# Side-chain swaps in a minibinder for a 2'-5' RNA ligase superfamily protein

The target is a 2'-5' RNA ligase superfamily protein from Comamonadaceae.

Target sequence: MQPHAPHPTDFLLLQIDWPEGGPPNATLAEQATGAVQAALAHSPVGLRVQRIAWSPTLRSAYLYCALAQRTMLAAADLAPLQAPLASALPGARQLLLSRLELVFERPGHSSGVAPAAHYVVEMDPEDGWMPEIARWYDGEHMPGLAAVPGCIHARRLLNHDHGPLSLACYDLITEEALGSPAWLAVRATAWSDIARPHFTNTKRTMFRVLATP

Starting binder: MDITFEEAKKLLKRAFNPNISVEEREKLLKIVLKFLEEDGPEYGVSESEVEEYKLIFKNILKISRRAEAQ

Computed backbone of the complex, before any changes:
């Protein structure tokens, strides 16, 4: 679909990375947390930073900016935010702003606990495979991972702009949820062996969760 | 090519035995990870999937080391 087409949008994703050799990671995390919320006030739609995901190793942040309600947004609707966000983050090497559509979510075993980690698997499906991958994600895999002790919430989002297309997101008490034998068991099913080989452009990132303003 | 796919699966299962030492668990997980890195593509395990195994194994060992120290 052409980028100008409207899409159901539940979040804007702001992806920020910074050059090596620049300010300390603590300064970058503070910049991203503080300045972006003020820049979002320029939006004609109500936006609030819901989740700040920080990778000190990658010097990168994903900020999930929730819309007050699902809205059909075209790419042009993001234009008023471009200059304010760039001004808010002048040291960033790259700023990407994308429309995200929420397509699945499941409260986890540890629902109600504040997360310290946010694990994301991003991928593009091999041509023709997204319906089967989605069936597997929504019917077996993400419910199974949500049930692992330490998983607070699982959600799957579609990125309508910069890709990859699919984000499978897990809010975790800590990254140690991945060290549970249950995590490996969910991955070891026959259906997982059918679905996962059809991921392309795959990126897996363990983020720290930072406090929101 | 030091081990087969079936041997790697057996080693991984053994690494979850709660009665082995942290040192033995780490040894087993290193062998499995080496297999995944070198031979995994022949069995449909992508480089990105190997990254998830690295995260999982790191956290298994972290939990194991903490439990032994107590």
């Amino acid at each position: 679909m052409q980028p100008h087409a409207p899409h159901p949008t539940d979040f804007l994703l702001l992806q920020i990375d910074w050059p090596e050799g620049g300010p300390p990671n603590a300064t970058l995390a503070e910049q991203a947390t503080g300045a972006v919320q003020a820049a979002l006030a320029h939006s004609p739609v109500g936006l609030r930073v819901q989740r700040i995901a920080w990778s000190p190793t990658l010097r990168s942040a994903y900020l999930y900016c929730a819309l007050a309600q699902r809205t059909m947004l075209a790419a042009a609707d993001l234009a008023p935010l471009q200059a304010p966000l760039a001004s808010a983050l002048p040291g960033a090497r790259q700023l990407l702003l994308s429309r995200l559509e929420l397509v699945f979510e499941r409260p986890g075993h540890s629902s109600g606990v504040a997360p310290a980690a946010h694990y994301v698997v991003e991928m593009d499906p091999e041509d023709g495979w997204m319906p089967e991958i989605a069936r597997w994600y929504d019917g077996e895999h993400m419910p199974g991972l949500a049930a692992v002790p330490g998983c607070i919430h699982a959600r799957r989002l579609l990125n309508h702009d910069h890709g990859p297309l699919s984000l499978a997101c897990y809010d975790l008490i800590t990254e140690e949820a991945l060290g549970s034998p249950a995590w490996l068991a969910v991955r070891a099913t026959a259906w997982s062996d059918i679905a996962r080989p059809h991921f392309t452009n795959t990126k897996r990132t363990m983020f720290r969760v930072l406090a929101t303003p | 090519m030091d081990i087969t796919f079936e041997e790697a699966k057996k080693l991984l299962k053994r690494a979850f035995n709660p009665n082995i030492s942290v040192e033995e668990r780490e040894k087993l997980l290193k062998i499995v990870l080496k297999f995944l890195e070198e031979d995994g593509p022949e069995y449909g395990v992508s480089e990105s999937e190997v990254e998830e195994y690295k995260l999982i194994f790191k956290n298994i060992l972290k939990i194991s080391r903490r439990a032994e120290a107590q």

Every structure here, and every gain, loss or tie in binding, is a computational estimate rather than a measurement.

## I56L and I60V

Are I56L and I60V positive, negative or neutral for affinity?

Result: Strongly negative, the prediction says. In the starting binder, our working design, I56 on helix 3 nestles against the target's L178, W183 and L184, while I60 rests on target G179. Both swaps keep a hydrophobic side chain, but the variant cannot be placed reliably on the target, so the cause is unclear.

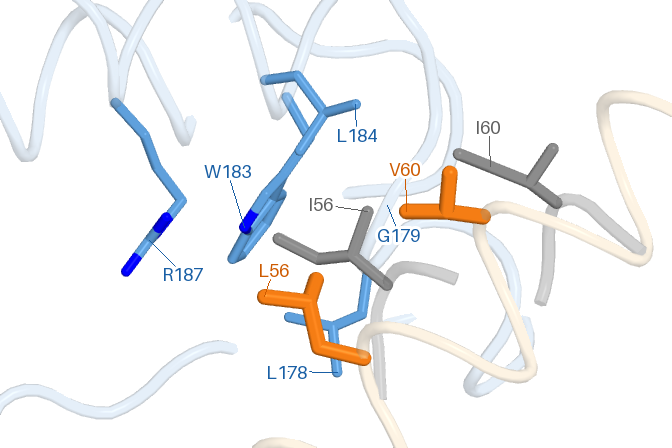
I56L and I60V near target L178, G179, W183 and L184, with old side chains gray, new ones orange and target residues blue. Dashes in these pictures mark polar contacts in a single prediction; the text follows the consensus of the predictions, so the two can differ.

## E23A, Y53T and I56M

If E23A, Y53T and I56M were the only changes, would binding stay the same?

Result: No, it is predicted to fall sharply. Binder E23, on helix 2, has no lasting contact, but Y53 lies against target L184 and R187 and hydrogen-bonds to the arginine. Threonine may be too short to cover that surface, though without a dependable pose no single swap can be blamed.

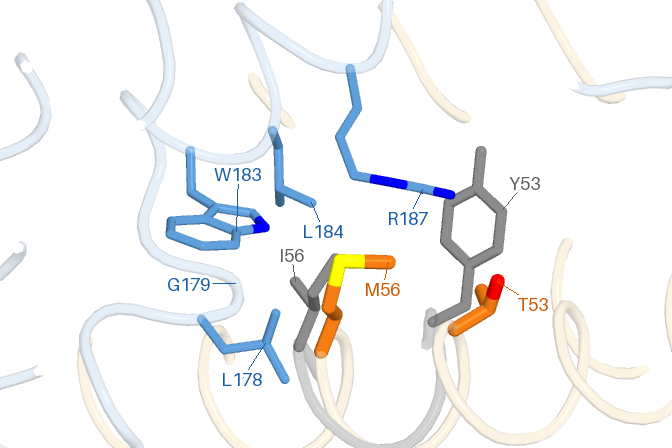
Y53T and I56M beside target L178, W183, L184 and R187.

## S46D and I60S

True or false: S46D and I60S would cost the binder some binding.

Result: False; it gains predicted binding, and this becomes the working design. Binder S46, in the loop before helix 3, had no regular partner, whereas aspartate forms a salt bridge with target R204. S60 keeps the contact with target G179 using a smaller side chain. The new charge pair is a plausible source of the gain, but the swaps are not tested separately.

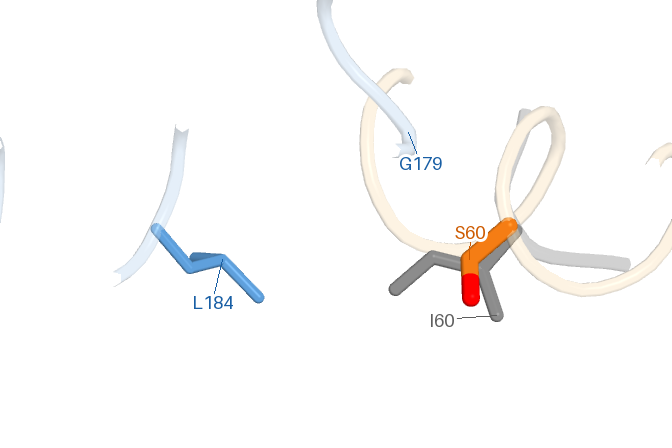
I60S with target G179 and L184.

## E52R and L55M

How does a variant with E52R and L55M fare against the working design?

Result: Far worse in the prediction, with no convincing bound arrangement. Binder E52, on helix 3, hydrogen-bonds to target Y119 and forms salt bridges with R187 and R204. An arginine here would probably repel those positive charges. L55, which touches target L178 and M206, changes too and may contribute.

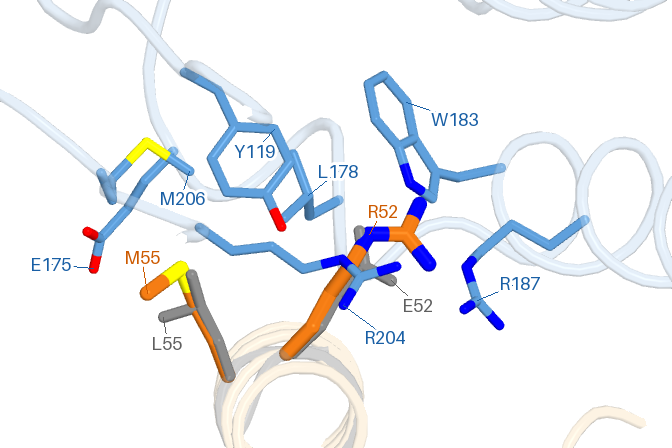
E52R and L55M, laid onto the earlier design's pose, near target Y119, L178, R187, R204 and M206.

## F16S, N59R and S60T

Would you rate F16S, N59R and S60T as helpful, harmful or neutral?

Result: Very harmful to predicted affinity. Binder F16 reaches from helix 1 to target P181 and L184, N59 hydrogen-bonds to the backbone of target E175, and S60 sits on G179. Losing the aromatic ring or the short hydrogen-bonding amide could each matter, but the pose is too uncertain to tell.

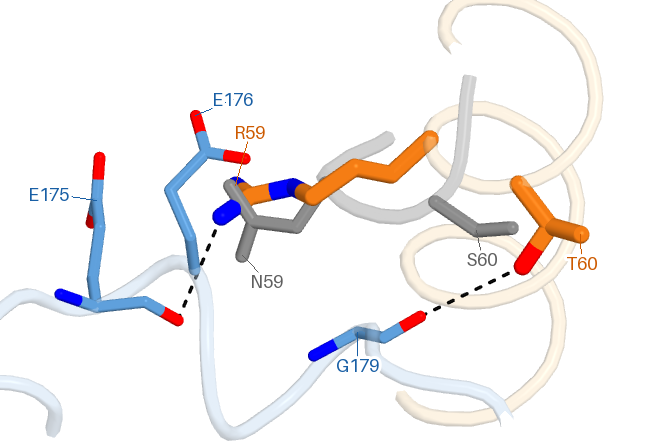
N59R and S60T near target E175, E176 and G179.

## S48D, V50I and S60M

With S48D, V50I and S60M, would binding hold steady?

Result: No, a large decrease is expected. Binder S48 hydrogen-bonds to target R204, but D48 only touches T202, and the salt bridge from binder D46 to R204 disappears. An extra acid near an arginine need not pair with it. Binder M60 adds contact with target L184 without rescuing the variant, and position 50 stays out of the interface.

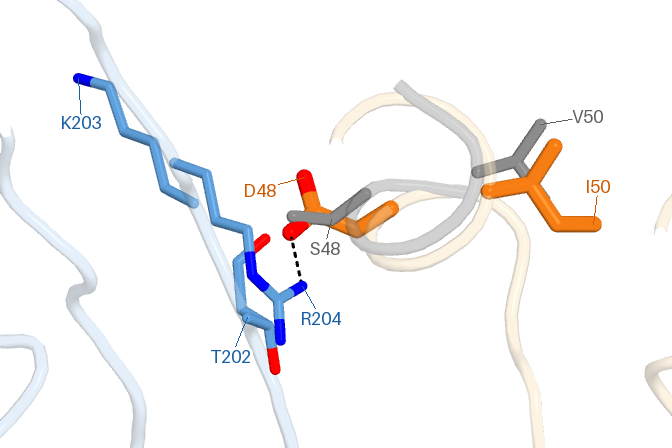
S48D and V50I, with target T202, K203 and R204.

## S48W and Y53Q

True or false: S48W and Y53Q would weaken binding.

Result: True, much of the predicted binding is lost, and no trustworthy pose emerges. Binder S48 and Y53 hydrogen-bond to target R204 and R187, respectively. Tryptophan may crowd the spot that serine fits, while glutamine offers less hydrophobic surface than tyrosine.

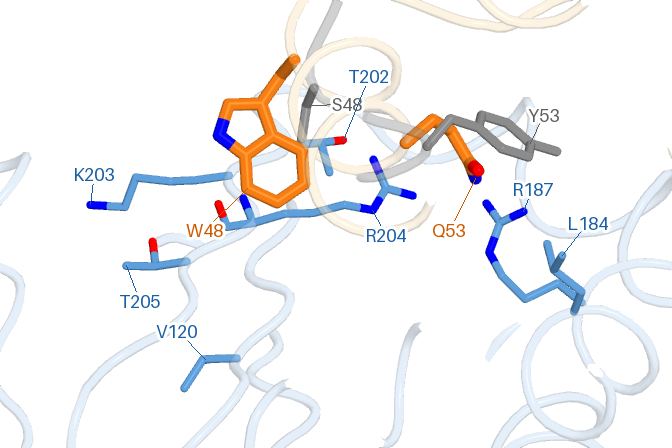
S48W and Y53Q, laid onto the earlier design's pose, near target L184, R187, T202 and R204.

## F16V, E52F and K58V

How do F16V, E52F and K58V fare?

Result: Much worse, as computed. Binder F52 spreads across target L178, W183 and L184, but gives up glutamate's salt bridges and its hydrogen bond to Y119. Hydrophobic contact seems a poor substitute for charge here. Binder D46 also loses target R204, although E49 picks up a salt bridge to it. V16 keeps target L184 but loses P181, and position 58 has no persistent contact before or after.

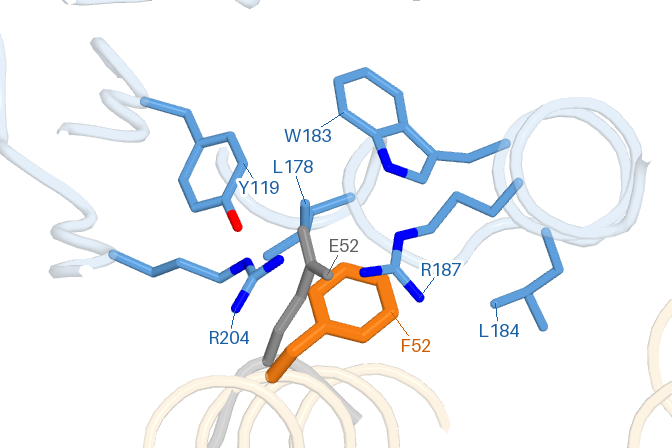
E52F among target Y119, L178, W183, L184, R187 and R204.

## E52Q and L55M

Do E52Q and L55M raise affinity, lower it or leave it alone?

Result: They lower predicted affinity greatly. Binder Q52 keeps the hydrogen bond to target Y119 and still lies against R187 and R204, but a neutral amide cannot form salt bridges. This points to the charge itself as important, with the caveat that binder M55 also loses target L178, retaining only M206.

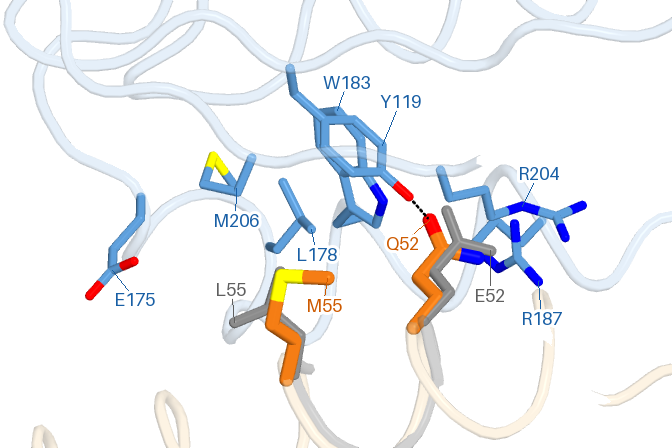
E52Q and L55M near target Y119, L178, R187, R204 and M206.

## Y53I and I56M

If only Y53I and I56M differed from the working design, would binding be unchanged?

Result: No, it is predicted to increase, and both swaps carry forward. Binder I53 gives up the hydrogen bond to target R187 but still leans on that residue. M56 keeps target L178 and L184 and adds W183 and R187, suggesting that flexible methionine fills this patch well. I56M also appeared in the much weaker variant with Y53T, so its value may depend on its neighbors.

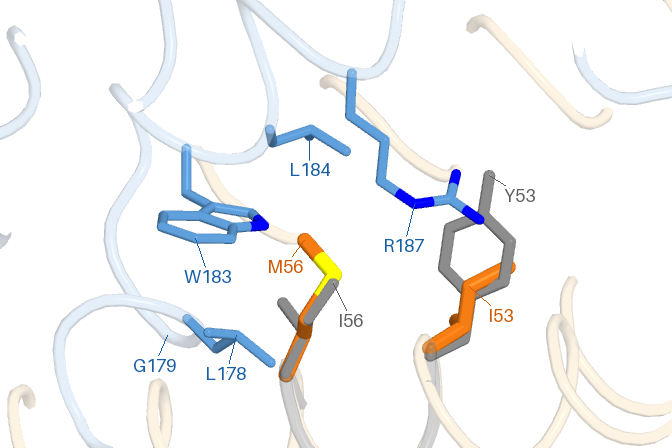
Y53I and I56M against target L178, W183, L184 and R187.

## E52Y, I53M and R66Q

True or false: E52Y, I53M and R66Q would reduce binding.

Result: True, the modelled loss is large, and the binder finds no clear placement. The swaps remove the charges that link binder E52 to target R187 and R204, and binder R66 to target E176. That is a likely explanation, though replacing I53, which rests on target R187, may add to it.

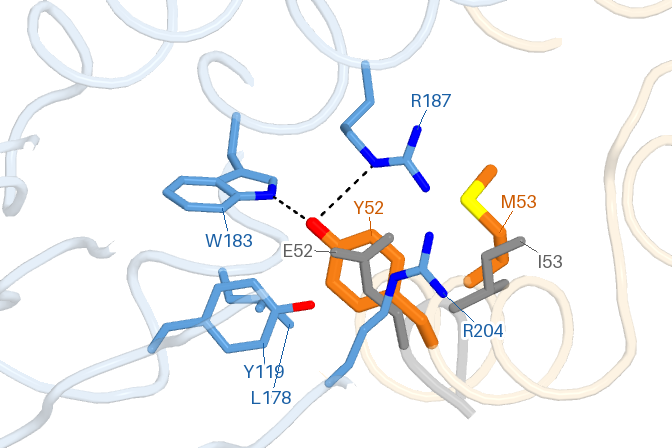
E52Y and I53M near target Y119, L178, R187 and R204.

## S21P, Y43N and E47Q

How does the variant with S21P, Y43N and E47Q compare?

Result: It fares better in the prediction and becomes the working design. None of the new residues holds a contact with the target, and of the old ones only Y43, on helix 2, grazed target P197. Elsewhere, binder N59 gains a hydrogen bond to the backbone of target L178 and I63 meets S180, while M56 trades W183 for G179. The effect may be indirect, as these contacts do not clearly explain it.

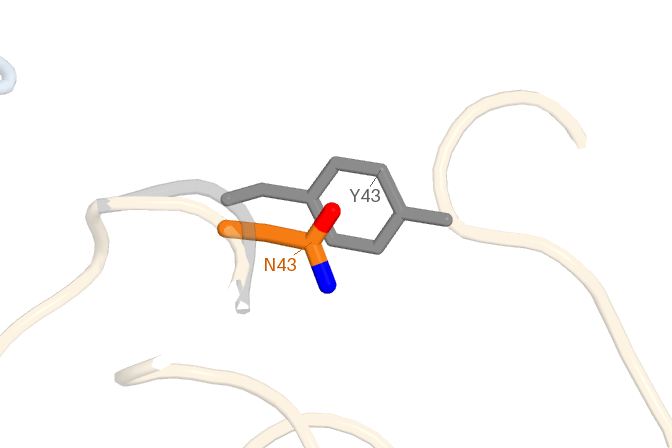
Y43N, with no target residue close enough to draw.

## E49D, E52S and K62R

Are E49D, E52S and K62R a plus, a minus or neither?

Result: A large minus for computed affinity. On helix 3, the shorter D49 keeps its salt bridge to target R187 but loses R196, and S52 only brushes target Y119, R187 and R204. Binder R62 adds a salt bridge to target E176, apparently too little to make up for the loosened hold on the arginines.

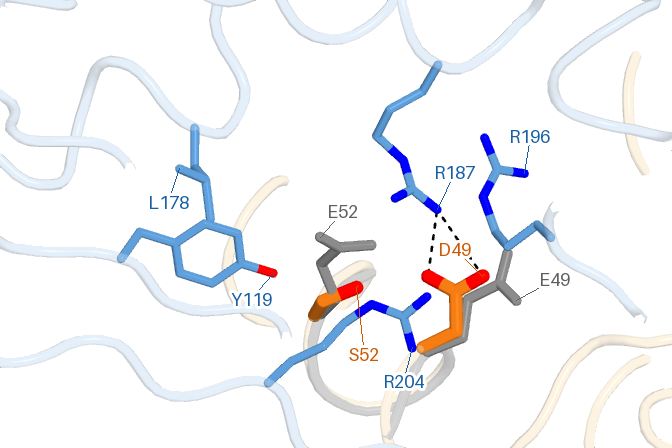
E49D and E52S near target Y119, R187, R196 and R204.

## A15G and E37D

Would binding remain the same with A15G and E37D?

Result: Yes, it is predicted to stay about the same, and the working design is kept. These positions, on helices 1 and 2, have no stable target contact before or after. Other contacts shuffle with little net effect: binder K9 loses its salt bridge to target D193, for example, while K62 gains one to E176.

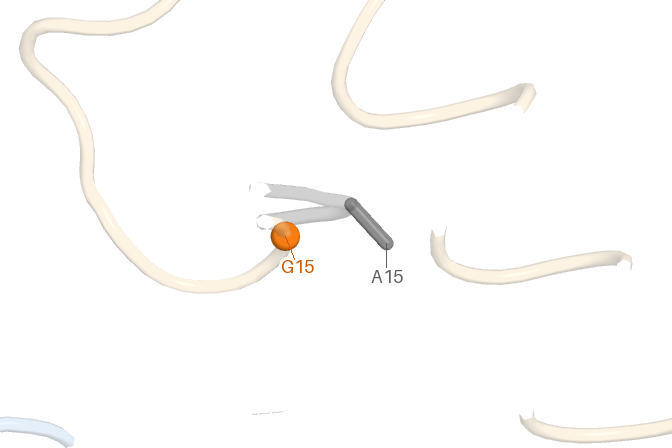
A15G, with no target residue near enough to show.

## G44R, E52F and N59K

True or false: G44R, E52F and N59K would cost binding.

Result: True, predicted binding drops steeply, with no well-defined pose. Binder G44, in a loop, only skims target P197, but E52 pairs with target R187 and R204, and N59 hydrogen-bonds to the backbone of E175 and L178. Phenylalanine cannot pair with the arginines, and lysine may fit the backbone site poorly.

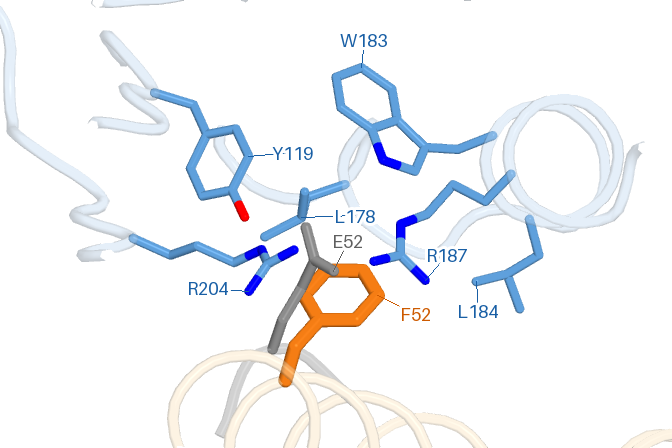
E52F near target Y119, L178, L184, R187 and R204.

## D46N, E52Q and R66Y

Briefly, how do D46N, E52Q and R66Y fare?

Result: Far worse by prediction, and the binder's position becomes uncertain. Each swap neutralizes a salt-bridging residue: binder D46 pairs with target R204, E52 with R187 and R204, and R66 with E176. The amides keep roughly the shape of the acids, again suggesting that charge matters.

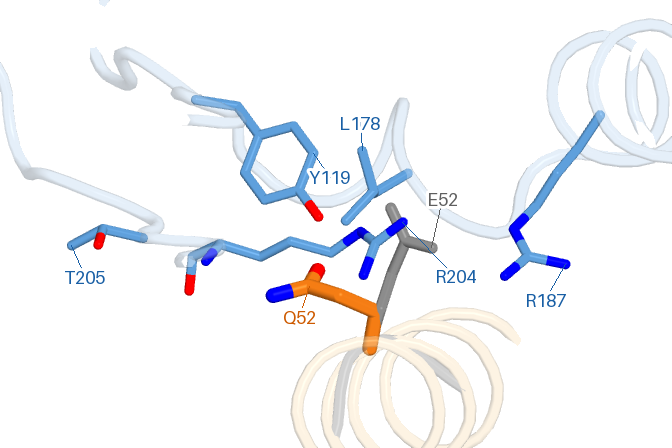
E52Q, laid onto the earlier design's pose, near target Y119, R187 and R204.

## What this target wants from a binder

The best design carries S21P, Y43N, S46D, E47Q, Y53I, I56M and I60S. It is predicted to bind far better than the start, with a confidently modelled interface.

Final binder: MDITFEEAKKLLKRAFNPNIPVEEREKLLKIVLKFLEEDGPENGVDQSEVEEIKLMFKNSLKISRRAEAQ

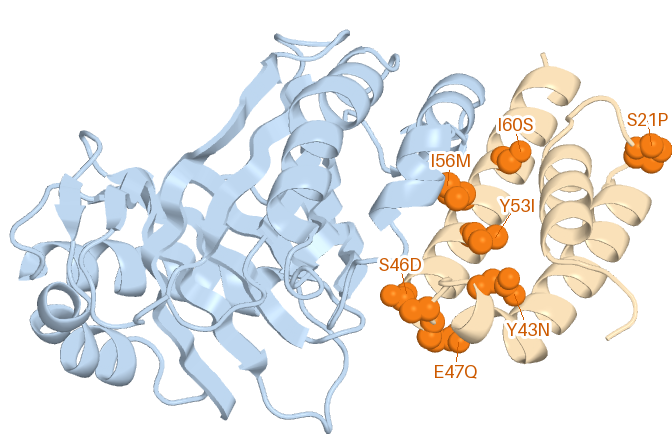
The whole final complex, target pale blue and binder pale orange, with side chains that differ from the start as orange spheres.

The predictions favor acids facing the target's arginines: binder D46 for R204, E49 for R187 and R196, and E52 for R187 and R204, with a hydrogen bond to Y119. Every variant replacing E52 is computed to be far worse, although each includes other swaps. Nearby, the small polar S48 hydrogen-bonds to target R204.

In the middle of helix 3, the predictions favor hydrophobic side chains. Binder I53 rests on target R187, L55 on L178 and M206, and M56 on L178, G179, L184 and R187, supported by F16 on L184. Farther along, they favor a small serine at binder position 60, N59 for the backbone of target E175 and L178, and I63 against S180. The positive K62 and R66 meet target E175 and E176.

On these predictions, avoid neutralizing, reversing or shortening the acids, and be wary of bulk at binder positions 48 and 60 or small or polar residues at 53. Since swaps always came in groups, the evidence for any single position remains an inference.